Designing a minibinder against a Prevotellaceae lipocalin-like protein

The target is a lipocalin-like domain-containing protein from Prevotellaceae.

Target sequence: MTSALMFSSCTLESSDNGDLDGFWHLESVDTLATGKTEDFSQRYVFWGVEHKLIAVKETDTNREKFYFRFEQTGDSLKITQVYKNHWHQDQGEEGGDIPVDELSDDLQHYGINALPEGFKKEALSGSKMILKSKTVRLKFKKF

Starting minibinder: MSFEFSLKKIKKAIKKLKKKAKKKGEASESEFISLLIKIAKNLAKKGNYEKTAIVLLFALDLL

Computed backbone of the complex, before any changes:
């Protein structure tokens, strides 16, 4: 059914990642050690999932953007590699893909607290996603 | 953050996106940008202009 292609998957396949594909708004972050919840609903932090990459950024801020490579099972999502740039984007001091091997405030702001990082998919549907690592629980809504 | 502020952000985002897309061509993050443009167009068709602006601003941040 060719008329059903509504996103960048103008290929013969509709989606590579099932319900994980899409543009996710980060709504809240629970810090497991303290039980505190930070409300992100008024921020514009997004995880965009397409093909083999997750792009993360807080829109309209000076926070750094990152790209994640990942592996997915039925109940888990593993962030296997993190990059500051995607190839061919920046010709300045840090042109090309730059692997990230150290945590930073901006990575932790996006919910990454280990490299590599692992999440249990506590919920995943076409509208809702809850990811739990050893340190945080991230709650998303589809944008 | 008023309605007027959101409209200015939409206009600014569209202008910047057109400029950067013309300069960059398809060799960059074209797959994500194409997806985000499709999402923005669908949101605009439904009258969700605030979300349209946010998606376009995210696309600009990737470029």
């Amino acid at each position: 059914m060719t008329s059903a292609l509504m996103f960048s998957s103008c290929t013969l396949e509709s989606s590579d990642n099932g319900d994980l594909d899409g543009f996710w708004h980060l709504e809240s972050v629970d810090t497991l050690a303290t039980g505190k919840t930070e409300d992100f609903s008024q921020r514009y932090v997004f995880w965009g999932v397409e093909h083999k990459l997750i792009a993360v950024k807080e829109t309209d801020t000076n926070r750094e953007k990152f790209y994640f490579r990942f592996e997915q099972t039925g109940d888990s999502l593993k962030i296997t590699q993190v990059y500051k740039n995607h190839w061919h984007q920046d010709q300045g001091e840090e042109g090309g893909d730059i692997p990230v091997d150290e945590l930073s405030d901006d990575l932790q702001h996006y919910g990454i607290n280990a490299l590599p990082e692992g999440f249990k998919k506590e919920a995943l549907s076409g509208s809702k996603m809850i990811l739990k690592s050893k340190t945080v629980r991230l709650k998303f809504k589809k944008f | 953050m008023s309605f007027e502020f959101s409209l200015k952000k939409i206009k600014k985002a569209i202008k910047k996106l057109k400029k950067k897309a013309k300069k960059k061509g398809e060799a960059s993050e074209s797959e994500f940008i194409s997806l985000l443009i499709k999402i923005a167009k669908n949101l605009a068709k439904k009258g969700n202009y605030e979300k349209t602006a946010i998606v376009l601003l995210f696309a600009l941040d990737l470029l």

Every structure and binding outcome here is predicted by computation, and none is measured.

What happens when the starting binder, our first working design, takes p.Leu36Lys and p.Phe58Met? Leu36 rests on target Phe23, and Phe58 lies against target Phe23, Phe46, Ala55 and Lys57.

Prediction: The pair is severely damaging, leaving no reliable bound arrangement. Placing a charge against an aromatic patch may be costly, though either mutation could be responsible.

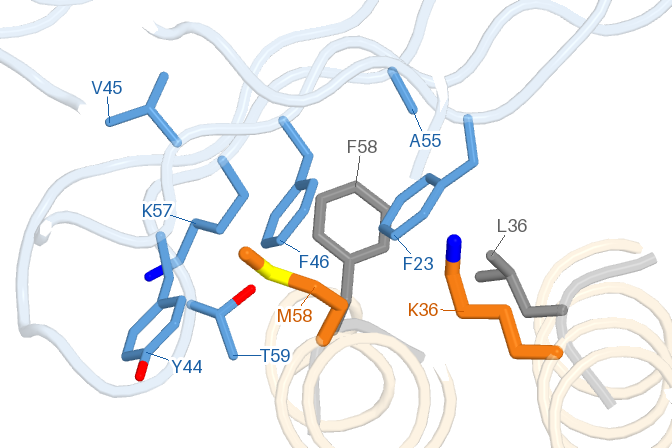
Binder p.Leu36Lys and p.Phe58Met overlaid on the earlier pose near target Phe23 and Phe46, with old side chains gray, new ones orange and target residues blue. The close-ups each come from a single predicted structure, whose polar contacts are dashed; the text goes by what most predictions agree on, which may be fewer bonds.

How does the working design respond to p.Glu31Ala and p.Leu35Ala, both in its second helix? Glu31 has no lasting contact, while Leu35 leans on target Glu50.

Prediction: The effect is neutral, and the working design stays. The binder shifts, Ala31 makes no regular contact and Ala35 only grazes target Leu12. The leucine's contact with Glu50 appears dispensable here.

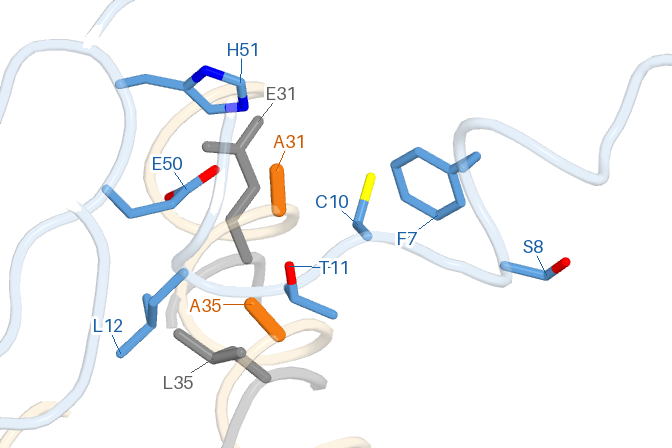
Binder p.Glu31Ala and p.Leu35Ala with target Leu12, Glu50 and His51.

What about p.Ala27Phe with p.Phe58Ile? Ala27, in a loop, brushes target Trp87, and Phe58 sits on the patch around target Phe23 and Phe46.

Prediction: Binding is expected to weaken sharply, and no dependable complex emerges. A branched isoleucine may fit poorly where the flat ring lay, or the larger loop residue may get in the way.

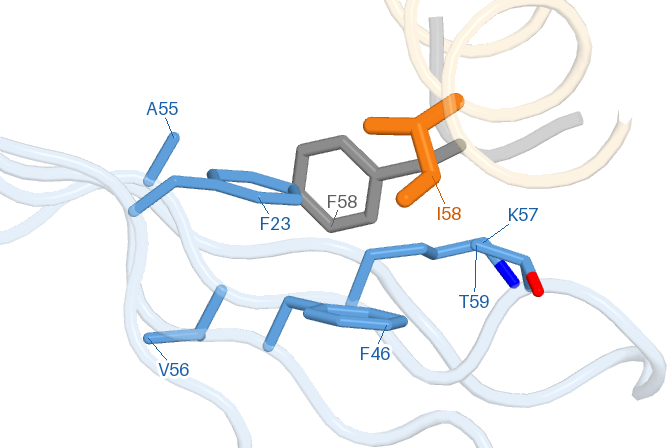
Binder p.Phe58Ile with target Phe23, Phe46 and Ala55.

How do p.Lys9Arg, p.Val55Thr and p.Phe58Met fare together? Lys9 skims target Asp60, Val55 touches target Phe23 and Phe143, and Phe58 occupies the neighboring aromatic patch.

Prediction: They are tolerated, without displacing the working design. Arg9 has no regular partner, Thr55 keeps Phe23 but loses Phe143, and Met58 still reaches Phe23, Phe46 and Lys57. Flexible, nonpolar methionine can apparently stand in for the ring, which makes Lys36 the likelier problem in the first mutant.

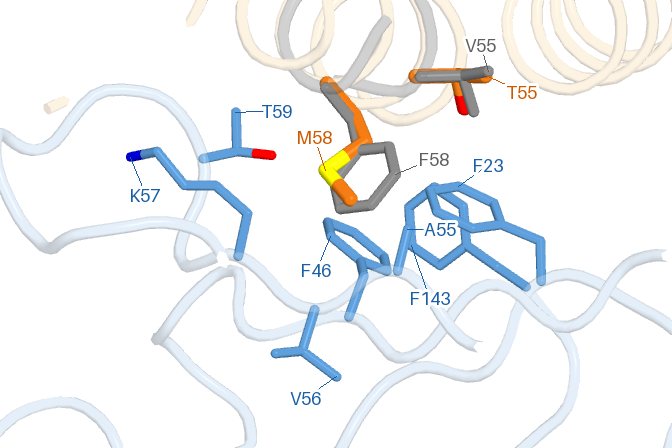
Binder p.Val55Thr and p.Phe58Met with target Phe23, Phe46 and Phe143.

What follows from p.Leu36Gly and p.Ile54Leu? Leu36 covers target Phe23, while Ile54, in the third helix, nestles against target Tyr44, Phe46 and Phe143.

Prediction: The mutant is deleterious and cannot be placed on the target with confidence. Glycine removes a nonpolar side chain and tends to loosen helices, while leucine branches differently from isoleucine. Either could upset the fit.

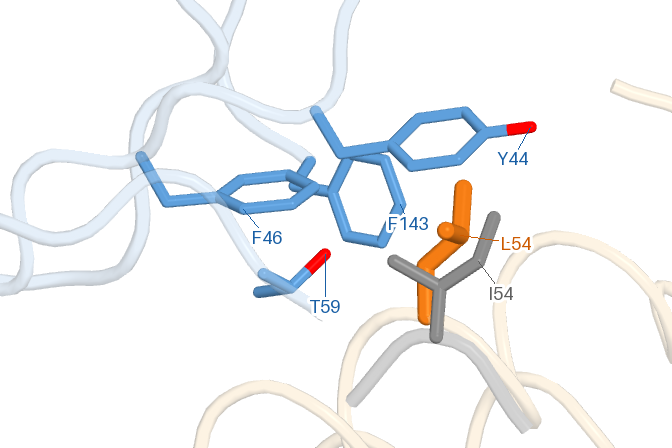
Binder p.Ile54Leu with target Tyr44, Phe46 and Phe143.

Suppose the binder takes p.Glu31Thr, p.Phe32Asn and p.Leu57Tyr: how does it do? Glu31 is unengaged, Phe32 meets target Glu50 and Ala55, and Leu57 meets target Thr59.

Prediction: Modelled binding is essentially unchanged, so nothing is carried forward. Thr31 touches target Trp87, while Asn32 stays against Glu50 and hydrogen-bonds to the backbone of target Gly48. Tyr57 only brushes Thr59, and binder Met1 reaches target Tyr44. The new polar contact may help offset the lost ring.

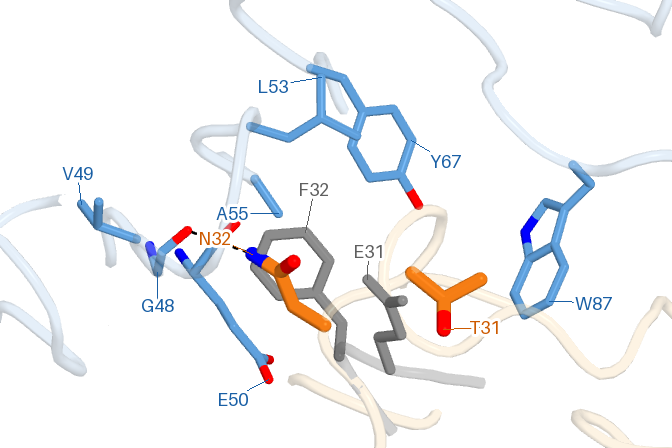
Binder p.Glu31Thr and p.Phe32Asn with target Gly48, Glu50 and Trp87.

What is the effect of p.Ile54Met and p.Val55Met? Between them, Ile54 and Val55 contact the rings of target Phe23, Tyr44, Phe46 and Phe143.

Prediction: This combination is damaging, with no trustworthy binding mode. Methionine is nonpolar too, so shape is the more plausible explanation: longer chains may not fit where compact, branched ones did.

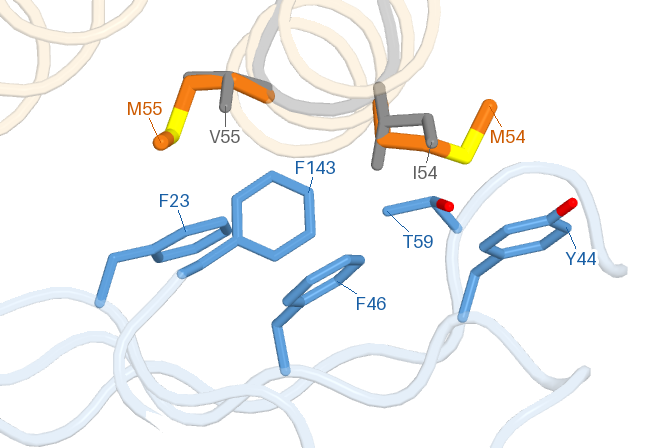
Binder p.Ile54Met and p.Val55Met with target Phe23, Phe46 and Phe143.

Where do p.Ala27Tyr and p.Leu62Pro lead? Ala27 lightly touches target Trp87. Leu62, at the end of the third helix, contacts target Ala55 and Tyr67, and its backbone hydrogen-bonds to target Lys65.

Prediction: The mutations are strongly deleterious, and no convincing complex forms. Proline could distort the helix end and strip away packing. A large ring at position 27 is also suspect, as in the earlier Phe27 mutant.

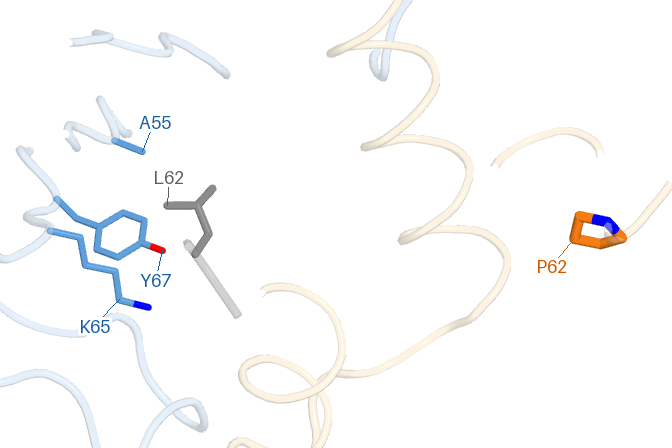
Binder p.Leu62Pro overlaid on the earlier pose, with target Ala55, Lys65 and Tyr67.

What do p.Lys9Glu, p.Leu36Met and p.Leu62Phe do? Lys9 is just in reach of target Asp60, Leu36 lies on target Phe23, and Leu62 contacts target Ala55, Lys65 and Tyr67.

Prediction: The trio is neutral and is not retained. Glu9 finds no partner, Met36 preserves the Phe23 contact, and Phe62 lies against Ala55, Lys65, Tyr67 and target Lys57. Binder Asp61 loses a hydrogen bond to the Asp60 backbone, and binder Glu31 nears the like-charged target Glu50. Positions 36 and 62 seem to accept other sizeable nonpolar residues.

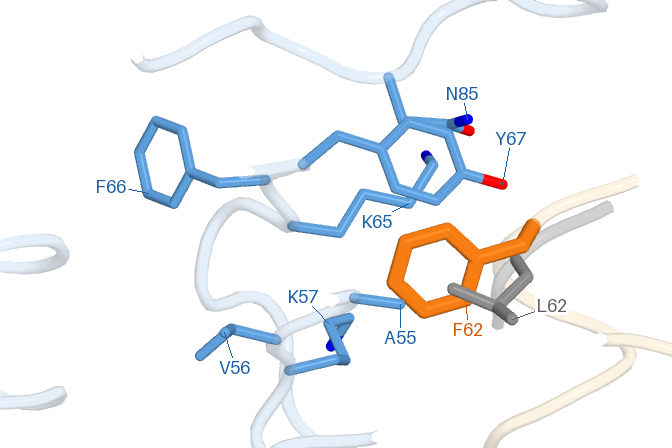
Binder p.Leu62Phe with target Ala55, Lys57, Lys65 and Tyr67.

How does a mutant carrying p.Leu36Lys, p.Phe58Tyr and p.Leu62Asp compare? The original residues span the target surface from Phe23 and Phe46 to Ala55 and Tyr67.

Prediction: It is expected to weaken binding greatly, and its placement is unreliable. Each mutation brings a charge or hydroxyl into a largely nonpolar contact, probably at the cost of shedding water. With Lys36 present again, the other mutations cannot be judged separately.

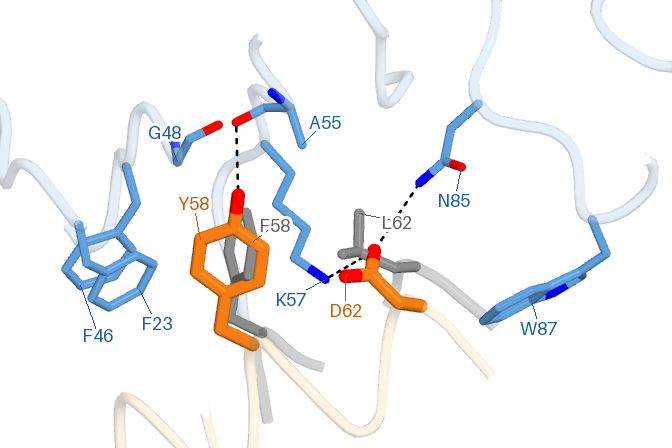
Binder p.Phe58Tyr and p.Leu62Asp with target Phe23, Phe46 and Ala55.

What comes of p.Ile54Val and p.Asp61Arg? Ile54 sits among target Tyr44, Phe46 and Phe143. Asp61 forms a salt bridge with target Lys57 and a hydrogen bond to the backbone of target Asp60.

Prediction: The pair is tolerated, and the working design stands. Val54 retains the aromatic contacts, perhaps because it branches like isoleucine. Arg61 sits near the like-charged Lys57 but hydrogen-bonds to the backbone of target Thr59. As the binder shifts, its Glu31 bonds to target His51 and its Phe58 reaches Thr59, possibly compensating for the lost salt bridge.

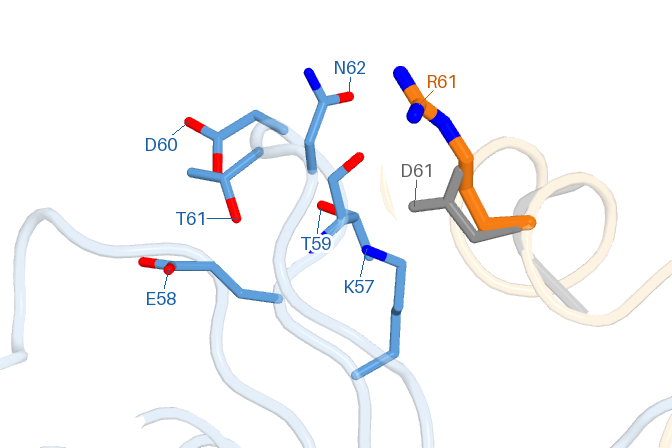
Binder p.Asp61Arg with target Lys57, Thr59 and Asp60.

What might p.Met1Pro and p.Glu31Arg change? Neither Met1 nor Glu31 contacts the target consistently in the working design.

Prediction: The mutant is advantageous and becomes the working design. The binder repositions, with Arg31 forming a salt bridge to target Glu13 and a hydrogen bond to target His51. Pro1 stays uninvolved. A long positive side chain plausibly suits this acidic neighborhood, although it is not tested alone.

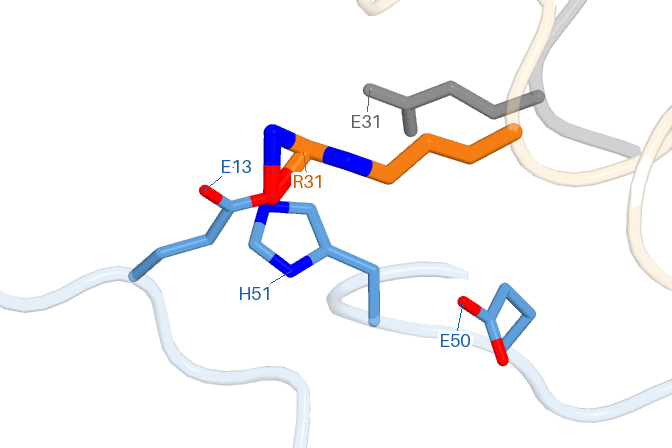
Binder p.Glu31Arg with target Glu13, Glu50 and His51.

On this new background, how do p.Phe32Leu, p.Leu57Glu and p.Asp61Ser perform? Phe32 now touches target Gly48, Glu50 and Ala55, and Leu57 grazes target Thr59. Asp61 pairs with target Lys57, and its backbone bonds to target Lys65.

Prediction: They are expected to strengthen binding substantially, and all join the working design. Leu32 keeps Gly48 and Glu50, Glu57 settles against Thr59, and Ser61 keeps the backbone bond without the salt bridge. Binder Arg31 gains a salt bridge to Glu50, Ser28 replaces it in bonding to target His51, and Leu35 reaches target Gly22, while Leu62 leaves Ala55. The smaller residue 32 may let the second helix seat better, but the credit cannot be divided.

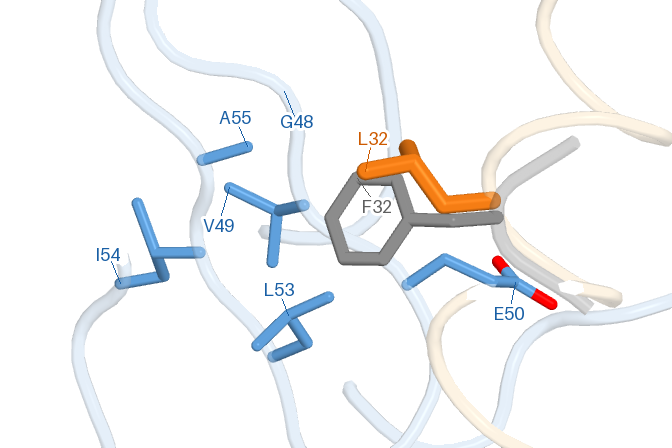
Binder p.Phe32Leu with target Gly48, Glu50 and Ala55.

What difference do the loop mutations p.Ala27Gly and p.Leu63Val make? Ala27 now only skims target His51, and Leu63 does likewise with target Trp87.

Prediction: They are beneficial, and the working design adopts both. Neither new residue holds a contact, yet binder Leu43 reaches target Phe143 and Leu62 regains target Ala55. The benefit may be indirect, since the mutated residues' own contacts do not explain it.

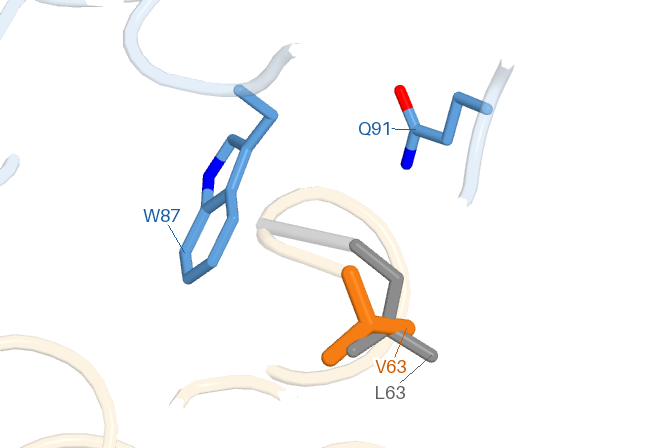
Binder p.Leu63Val with target Trp87 and Gln91.

How do p.Glu26Pro and p.Leu36His affect the complex? Glu26 lies in a loop with no regular target partner, while Leu36 still rests on target Phe23.

Prediction: The pair is deleterious and is set aside. Pro26 makes no lasting contact, and His36 still meets Phe23. Binder Leu32 moves from target Gly48 toward Leu53, Ala55 and Tyr67. Polar histidine may suit Phe23 less well than leucine or methionine does.

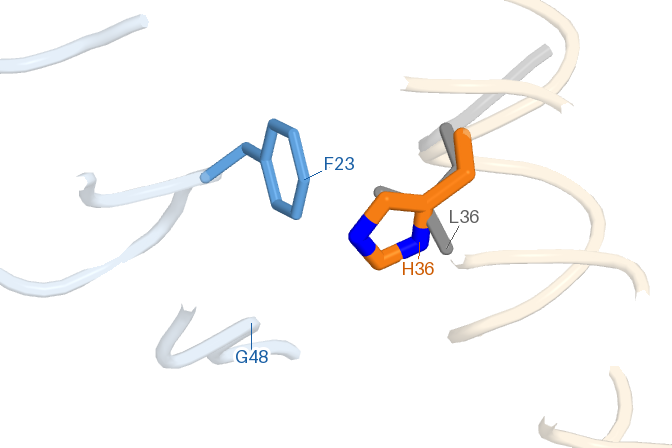
Binder p.Leu36His with target Phe23 and Gly48.

What results from p.Ser2Lys, p.Glu26Pro and p.Leu62Tyr? Ser2 and Glu26 are unengaged. Leu62 touches target Ala55 and Tyr67, and its backbone now bonds to target Trp87.

Prediction: This mutant is advantageous and takes over as the working design. Lys2 lies against target Tyr44 and forms a salt bridge with target Asp60. Tyr62 contacts Ala55, Tyr67 and target Lys65, and hydrogen-bonds to the backbones of target Val56 and Phe66. Binder Phe58 gains Val56, while Glu57 loses target Thr59 and Ser61 its bond to Lys65.

Tyrosine's hydroxyl offers bonding that the earlier phenylalanine could not, though Lys2 may matter as much. Pro26 again has no partner, and its presence here points to His36 as the previous mutant's weakness.

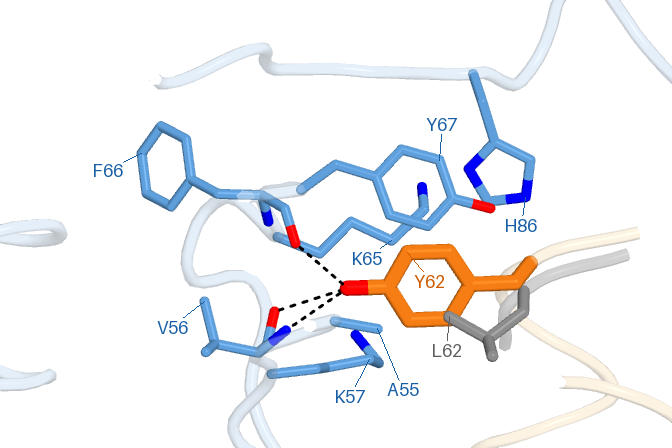
Binder p.Leu62Tyr with target Ala55, Val56, Phe66 and Tyr67.

What happens with p.Leu35Tyr, p.Tyr62Glu and p.Val63Tyr? Leu35 touches target Gly22 and Glu50, Tyr62 bonds to target Val56 and Phe66 beside Ala55 and Tyr67, and Val63 brushes target Asp90.

Prediction: The combination is damaging, so the working design remains. The binder shifts, Tyr35 keeps only Gly22, and Glu62 and Tyr63 lie against target His86. Binder Lys2 loses target Tyr44 and Asp60. Giving up the ring and hydrogen bonds at position 62 is a likely contributor.

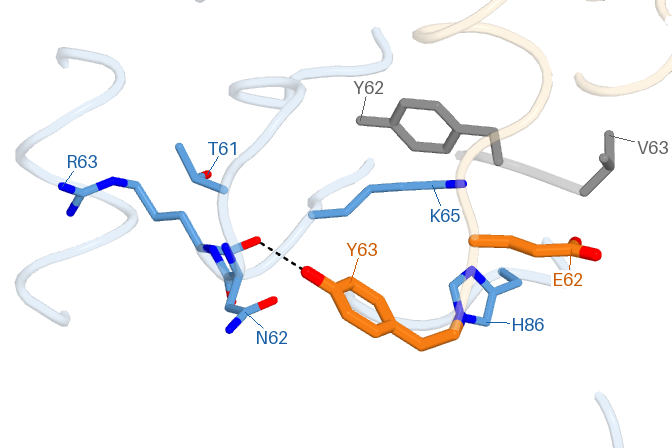
Binder p.Tyr62Glu and p.Val63Tyr, with the old binder overlaid on the new pose, near target Lys65 and His86.

The best design overall is the mutant that introduces Lys2, Pro26 and Tyr62, carrying forward Pro1, Gly27, Arg31, Leu32, Glu57, Ser61 and Val63. It is predicted to bind far better than the starting minibinder, with a confidently modelled interface.

Final sequence: PKFEFSLKKIKKAIKKLKKKAKKKGPGSESRLISLLIKIAKNLAKKGNYEKTAIVLEFALSYV

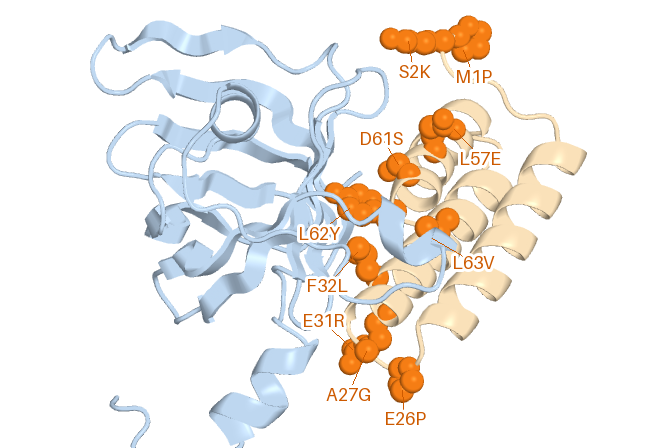
The whole final complex, with the target pale blue, the binder pale orange and side chains that differ from the start as orange spheres.

The predictions favor a nonpolar binder face over target Phe23, Tyr44, Phe46 and Phe143. That means leucine or methionine at binder position 36, compact branched residues at 54 and 55, and phenylalanine at 58, where methionine is also tolerated.

Around that core, they favor Arg31 and Leu32 beside target Glu50, Ser28 at target His51, and Lys2 near target Asp60. Position 62 suits an aromatic residue, especially a tyrosine that can bond to the backbones of target Val56 and Phe66. A salt bridge from binder position 61 appears unnecessary.

The choices to avoid are lysine, glycine or histidine at 36, isoleucine or tyrosine at 58, leucine at 54, paired methionines at 54 and 55, proline or acidic residues at 62, and large rings at 27. Because every mutant combines mutations, these preferences remain inferences from the predicted outcomes.